# Antibody Fv swaps against a peptide-methionine (S)-S-oxide reductase

The target is peptide-methionine (S)-S-oxide reductase from Rhodobacterales.

Target sequence, possibly a single domain: MTPPADLPALLAAVPAGTSTGRACDKRYIVTRNQFNAGRSTKLVAEELGGGDYISMNFYNLASGPRLYPCEMPAEKVIAFLRAYVADPVPTPCAD

Starting Fv, numbered sequentially along each chain: VH: QVQLQQSGPRLVRPSQTLSLTCAISGDSITREFVTWSWIRQSPSRGLEWLGRTRYFDEFYNDYAVSVKSRITVNPDTSRNQFTLQLNSVTPEDTALYYCARVDLKQGGFGFDYWGQGTLVTVSS VL: QSALTQPASVSGSPGQSITISCTGTSSDIESFDFLSWYQQHPDKAPKVLLYDVTNRASGVSSRFSGSKSGNTASLTISGLQAEDQADYHCSSHRIRFRGVFGGGTKLTVL

Backbone model:
């Protein structure tokens, strides 16, 4: 489906790779990976404790952007991304 | 290098509690973005994920629906280990039990280190 | 719950190539690349061979390769050797679901 115009910015705000954050007072672990020189994005999010999850593919095609939720309605994916705030990245420490 | 060493009894009577321990060396049970799981293997079910614990400021556990009412996974930070507790066992719980790790920061979500396995028989 | 389907057994001769399939749903395989392959010799724990469909784990021979098409992932072993005789398992982690596993495939090297 055609996503809302703000979706690309919402996806870009999620850190690349695996990270944590919050949506609607729940904690999530999120994996965001890009492919095809950034034209394709895969995102999976799982609530810590296992109660909720989000999965989607996003394609930036010549014919326009496309959002493909995997196991839930697109509205759930969009609402999650709009509510999601990544945790701050701590300063790395050497072991 | 990472090693997972399992211990625990190999024979459990029906209705009792199965308890196994997985001791970790070369890694830490409190390292973030790592999961510590229990998986079992039987001829009738193949490989079956049971549950896991993971640490993000505190421990978060989740369990397979099939065993959720009977299972507890207990992390122990002082001993750098985690245990499986499966209550009210029946002969259908007879299986080879493994502990295993996933490192979510090293590409992929595969179980990259496994314990040696413990064959647990549930029998009268 | 979804299950991953593998053939119960495959066989091949030394030097040949063989392919083991793993078939699931669109959400297990087609839509995501969170699929792994494990090798398990008798009386041993499984050992990860491939992750993310195509990526070899450290120390794994380039004779092992992975691919997918539609709802089917494939493990290909080229230059088959006697020590490749083992059980092979696929798993999907599409939502980090605790390891949905295939039923396993016994490879016999004749």
């Amino acid at each position: 489906m055609t996503p809302p115009a703000d979706l690309p910015a919402l996806l870009a705000a999620v850190p690349a790779g695996t990270s944590t954050g919050r949506a609607c007072d729940k904690r999530y672990i999120v994996t965001r990976n890009q492919f095809n020189a950034g034209r394709s994005t895969k995102l999976v999010a799982e609530e810590l404790g296992g109660g909720d999850y989000i999965s989607m593919n996003f394609y930036n095609l010549a014919s326009g952007p496309r959002l493909y939720p995997c196991e839930m309605p697109a509205e759930k994916v969009i609402a999650f991304l709009r509510a999601y705030v990544a945790d701050p990245v701590p300063t790395p420490c050497a072991d | 290098q990472v090693q997972l060493q399992q211990s625990g009894p190999r024979l459990v009577r029906p209705s009792q509690t199965l308890s196994l321990t997985c001791a970790i060396s070369g890694d830490s049970i409190t390292r973030e973005f790592v999961t510590w799981s229990w998986i079992r293997q039987s001829p009738s079910r193949g490989l079956e994920w049971l549950g896991r614990t993971r640490y993000f400021d505190e421990f978060y556990n989740d369990y397979a629906v099939s065993v959720k009412s009977r299972i507890t996974v207990n992390p122990d930070t002082s001993r750098n280990q985690f245990t499986l507790q499966l209550n009210s066992v029946t002969p259908e719980d007879t299986a080879l039990y493994y502990c295993a790790r996933v490192d979510l920061k090293q590409g992929g979500f595969g179980f990259d280190y496994w314990g040696q396995g413990t064959l647990v028989t549930v029998s009268s | 719950q979804s299950a991953l389907t593998q053939p119960a057994s495959v066989s091949g001769s030394p030097g040949q190539s063989i392919t083991i399939s793993c078939t699931g749903t669109s959400s297990d395989i087609e839509s995501f690349d969170f699929l792994s392959w494990y090798q398990q010799h008798p009386d041993k724990a499984p050992k990860v061979l491939l992750y993310d469909v195509t990526n070899r784990a450290s120390g794994v021979s380039s004779r092992f390769s992975g691919s997918k098409s539609g709802n089917t992932a494939s493990l290909t072993i080229s230059g088959l050797q006697a020590e490749d005789q083992a059980d092979y398992h696929c798993s999907s982690h599409r939502i980090r679901f605790r390891g949905v596993f295939g039923g396993g495939t016994k490879l016999t090297v004749l």

All structures and rankings here are computed predictions, and no affinity has been measured.

## Mutant 1

VH F56→T + VL S27→F + VL I95→P ranks far worse than the starting design, which remains the running best. Originally, VH F56 lies against target T20, I29 and L48 and makes a backbone hydrogen bond to target R27, while VL S27 and I95 sit by target E71. Threonine may cover that largely nonpolar patch poorly, but the mutant has no reliable pose to check.

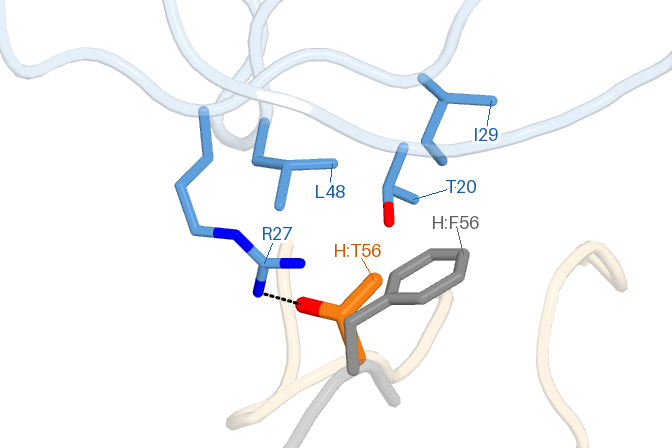
VH F56→T, with the old side chain gray, the new one orange, and target T20, R27, I29 and L48 blue. Throughout, dashed lines are the polar contacts of just the one model drawn; the text counts only contacts that most of the models share.

## Mutant 2

VH F56→R + VH Y60→H is predicted to bind far worse than the running best. Both original rings touch target L48, and VH Y60 hydrogen-bonds to target R27. The new complex is uncertain, but arginine plausibly suits neither the nonpolar surface nor the positive charge beside it.

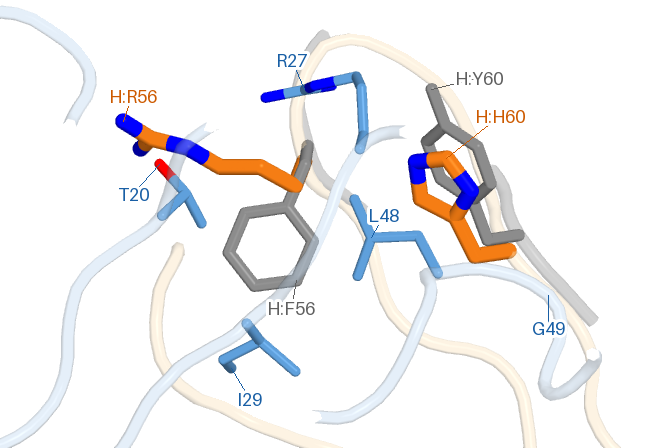
VH F56→R + VH Y60→H, laid onto the earlier pose, near target R27, I29 and L48.

## Mutant 3

With VH F56→N + VL F32→V + VL F97→Y, the design ranks worse. The pose shifts, taking VH N56 off the phenylalanine's patch to touch target V44 and hydrogen-bond to E46. VL V32 loses the old ring's packing against target V44, S55, M56 and C70. The new polar contact apparently cannot repay the lost packing.

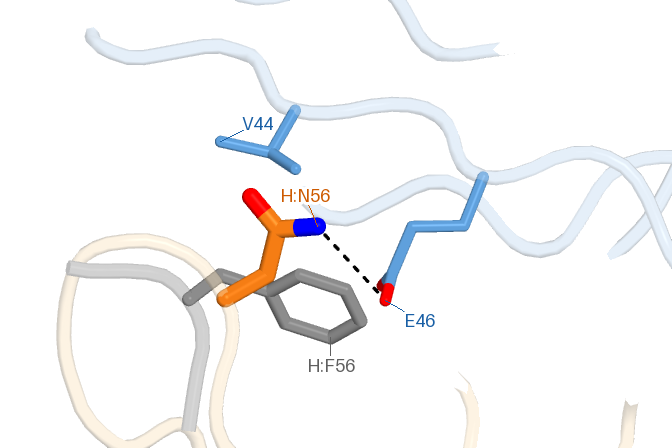
VH F56→N near target V44 and E46, with the old binder laid onto the new pose.

## Mutant 4

VH D57→L + VH L104→W + VL I95→L ranks far worse. Beforehand, VH L104 makes a backbone hydrogen bond to target T18, and the other two residues only graze the target. Bulky tryptophan might displace that backbone, though without a dependable pose the cause stays open.

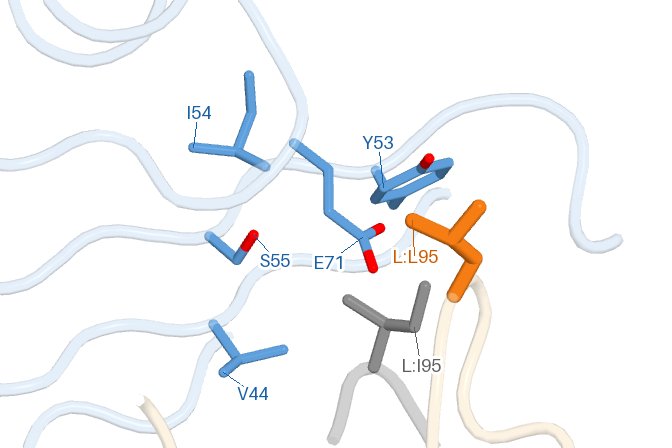
VL I95→L, laid onto the earlier pose, near target Y53 and E71.

## Mutant 5

For VH F56→L + VL I95→N, predicted binding is far worse, and no credible pose emerges. Leucine keeps VH 56 hydrophobic but lacks the flat face that meets target T20, I29 and L48. Asparagine puts a polar group where VL I95 brushes target Y53. Either swap could be responsible.

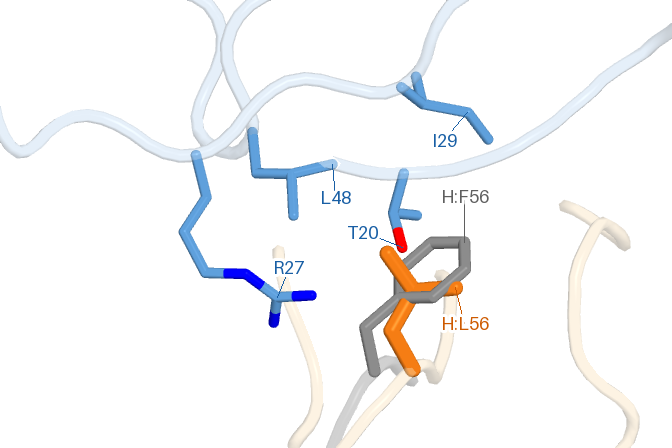
VH F56→L beside target T20, R27, I29 and L48.

## Mutant 6

VH F56→Y + VH K105→Y + VL F32→Y ranks far worse. Two packing rings gain hydroxyls, which can be costly to bury without a partner, and the lysine that hydrogen-bonds to the backbone of target T18 is removed. The modelled complex is too uncertain to separate these effects.

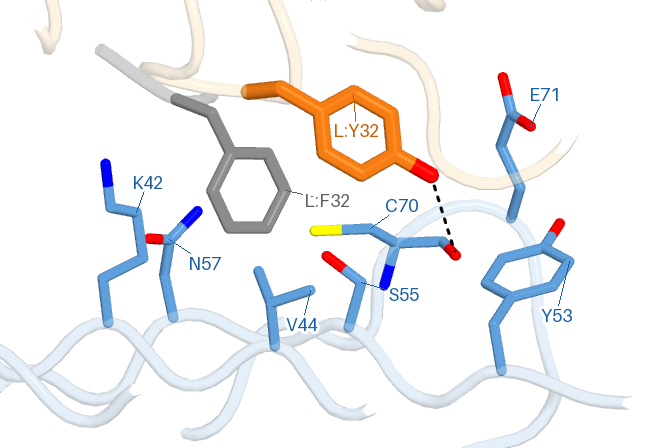
VL F32→Y among target V44, Y53, S55 and C70.

## Mutant 7

VL F32→P + VL R94→F + VL R98→T ranks level with the running best and is not kept. The VL F32 packing and the salt bridge from VL R94 to target E71 disappear. New contacts may compensate: VH Y60 reaches target G49, VH L104 rests on target T18, and VL D33 meets target F35.

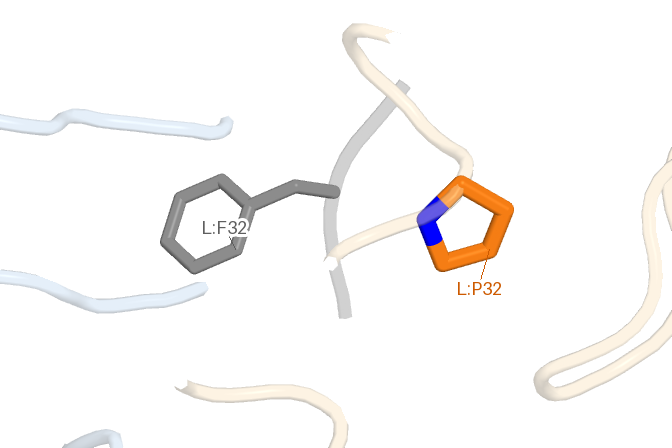
VL F32→P, with the old binder laid onto the new pose and no target residue close enough to draw.

## Mutant 8

VH F33→L + VL F32→Y is predicted to bind far worse. VH F33 spreads across target T18, S19, T20 and I29, a strand surface that leucine may cover less well. The added hydroxyl at VL 32 is also a suspect, and no trustworthy pose distinguishes them.

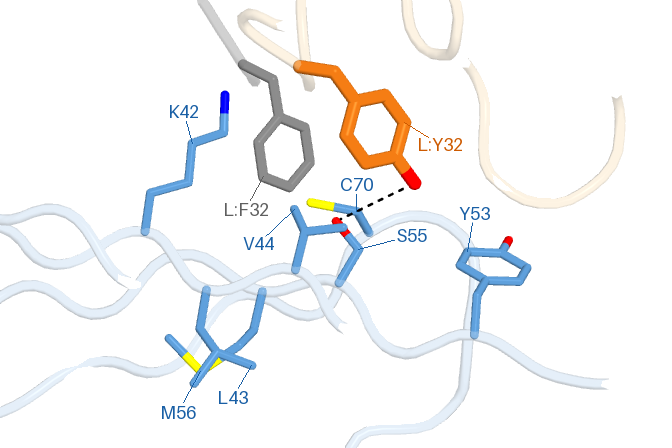
VL F32→Y beside target V44, S55, M56 and C70.

## Mutant 9

The pair VH F56→D + VH L104→N ranks far worse and cannot be placed reliably. Hydrophobic side chains turn polar near target I29, L48 and T18. Stripping water from a carboxylate to set it against nonpolar residues is probably expensive, even with target R27 nearby.

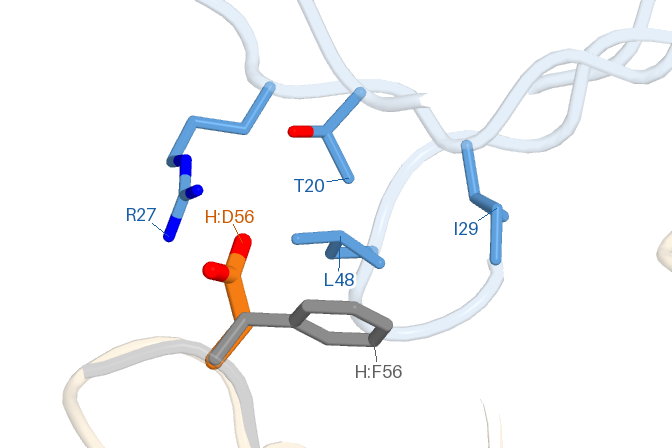
VH F56→D, laid onto the earlier pose, near target T20, R27, I29 and L48.

## Mutant 10

VH R54→K + VH Y60→W leaves the ranking about unchanged, so the starting design stays. VH 54 loses its salt bridge to target E46 and hydrogen bond to the E47 backbone, and VH 60 loses its bond to target R27. Both still touch target L48, while VH K54 adds target I29. Packing may matter more here than those polar links.

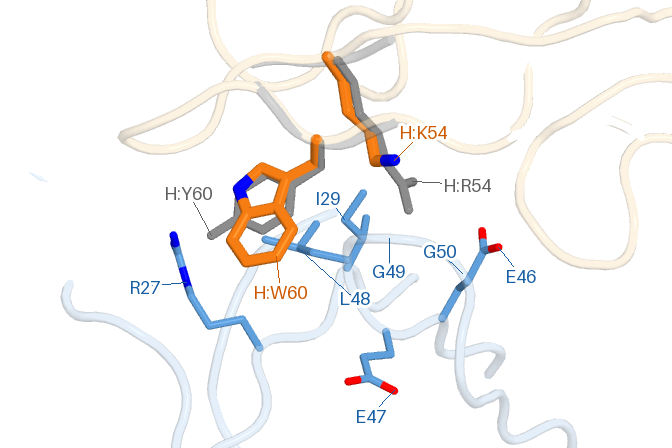
VH R54→K + VH Y60→W around target R27, I29, E46 and L48.

## Mutant 11

VH R54→Y + VH G107→F + VL D33→H ranks better and becomes the running best. VH Y54 gives up the salt bridge to lie against target I29 and hydrogen-bond to the G49 backbone. VL H33 settles against target F35 and K42, which aspartate only skimmed, while VH F107 finds no lasting contact.

Elsewhere, VH D62 gains a hydrogen bond to the backbone of target G50, and backbone bonds to target R27 and K42 are lost. The two newly contacting rings plausibly supply the gain, but neither is tested alone.

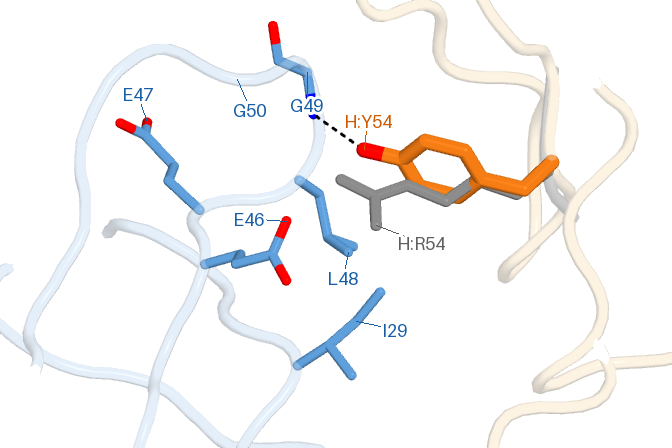
VH R54→Y beside target I29, E46, L48 and G49.

## Mutant 12

VH F33→D + VH F56→I + VL R96→H is predicted to bind worse than the new running best. In a shifted pose, VH D33 abandons target T18, S19 and T20, whereas VH I56 keeps the phenylalanine's partners. VL 96 moves from target Y53 to I29, V44 and E46. Losing the VH F33 ring is the most visible explanation, though it remains an inference.

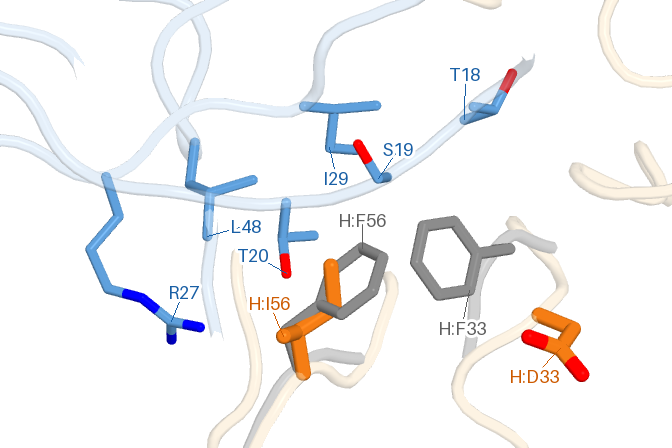
VH F33→D + VH F56→I near target T18, S19, T20, I29 and L48.

## Mutant 13

VH F109→R + VL S31→R is predicted to bind better, and both swaps are carried forward. The pose shifts. Where phenylalanine simply touched target T31, VH R109 hydrogen-bonds to it and forms a salt bridge with target E46. VL R31 replaces a by now disengaged serine, making a backbone hydrogen bond to target K42 and leaning on C70. VL H33 also gains a hydrogen bond to target N33. Arginine's reach and charge appear useful, although the two swaps cannot be separated.

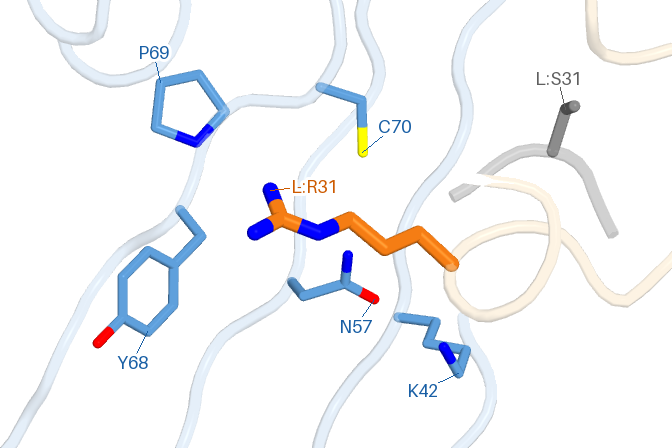
VL S31→R near target K42, N57 and C70, with the old binder laid onto the new pose.

## Mutant 14

With VH Y60→N + VH L104→T + VL R98→Y, the design ranks far worse. In the running best, VH Y60 covers target L48 and G49, VH L104 contacts target T18 and I29, and VL R98 pairs with target E46. Smaller side chains and a lost charge could undermine all three sites, but the new pose is unreliable.

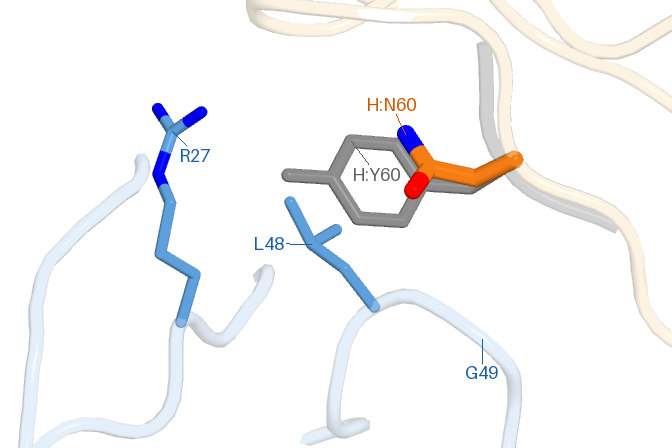
VH Y60→N, laid onto the earlier pose, near target R27, L48 and G49.

## Mutant 15

VH T35→F + VL R96→P ranks better and takes over as the running best. VH F35 reaches target I29, where threonine made no stable contact. VL P96 sits against target Y53, replacing an arginine that hardly reached target E71. The added nonpolar packing seems to outweigh the lost backbone hydrogen bond between VH L104 and target T18.

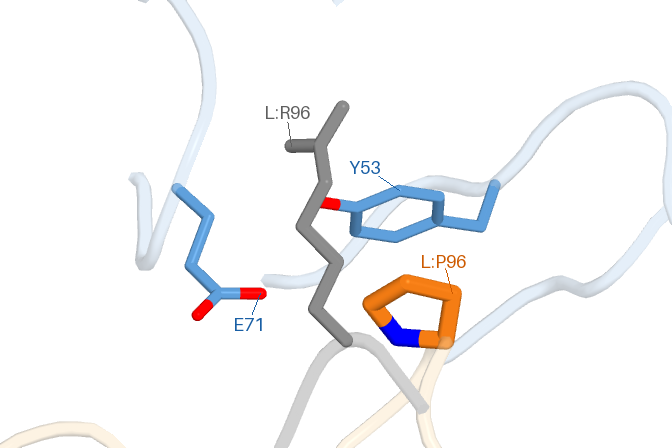
VL R96→P beside target Y53 and E71.

## Mutant 16

VH V102→A + VL R94→S is predicted to bind about as well as the running best and is not adopted. VH 102 stays off the target, and VL 94 loses its salt bridge with target E71. As the pose shifts, VL R31 loses its backbone hydrogen bonds. New contacts from VL H33 to target V44 and S55, and from VH Y54 to target I29, may offset these losses.

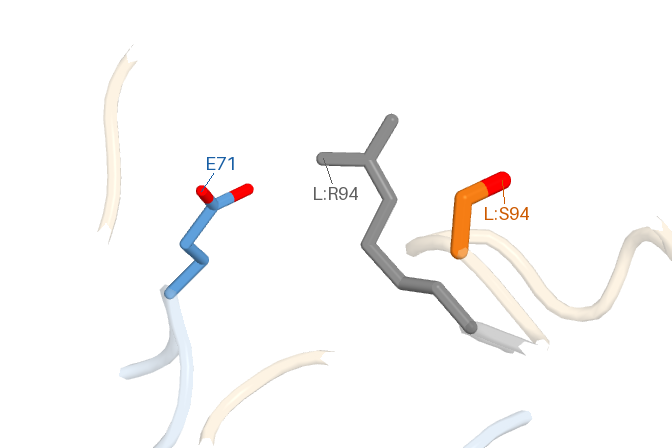
VL R94→S beside target E71.

## The overall best

Mutant 15 is the overall best, ranking far better than the start with a confidently predicted interface. It carries VH T35→F + VH R54→Y + VH G107→F + VH F109→R + VL S31→R + VL D33→H + VL R96→P.

Final sequence: VH: QVQLQQSGPRLVRPSQTLSLTCAISGDSITREFVFWSWIRQSPSRGLEWLGRTYYFDEFYNDYAVSVKSRITVNPDTSRNQFTLQLNSVTPEDTALYYCARVDLKQFGRGFDYWGQGTLVTVSS VL: QSALTQPASVSGSPGQSITISCTGTSSDIERFHFLSWYQQHPDKAPKVLLYDVTNRASGVSSRFSGSKSGNTASLTISGLQAEDQADYHCSSHRIPFRGVFGGGTKLTVL

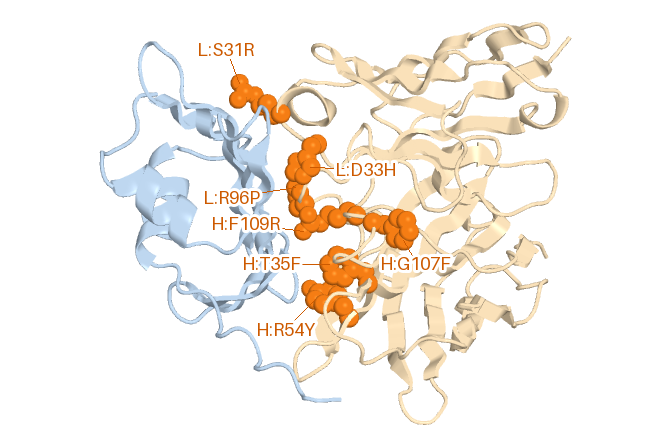
The final complex, with the target pale blue, the binder pale orange and side chains that differ from the start as orange spheres.

## What this target wants from a binder

The predictions favor aromatic cover over the target's strands and adjoining loop: VH F33 on target T18 to T20, VH F35 and F56 around target I29, and VH Y60 on target L48 and G49. VH Y54 adds a hydrogen bond to that loop's backbone. In VL, they favor H33 against target N33, F35 and K42, a long side chain at VL 31 by target C70, and nonpolar VL I95 and P96 on target Y53.

Positive charge is favored around target E46, which pairs with VH R52, VH R109 and VL R98. Not every salt bridge appears necessary, since those from VH R54 and VL R94 can go without a drop in rank.

The predictions argue against replacing VH F33, VH F56, VH L104 or VL I95, shrinking VH Y60, or putting tyrosine at VL 32. Every mutant that does so ranks worse, even with conservative replacements. Because swaps always come in groups, these are recurring patterns rather than isolated effects.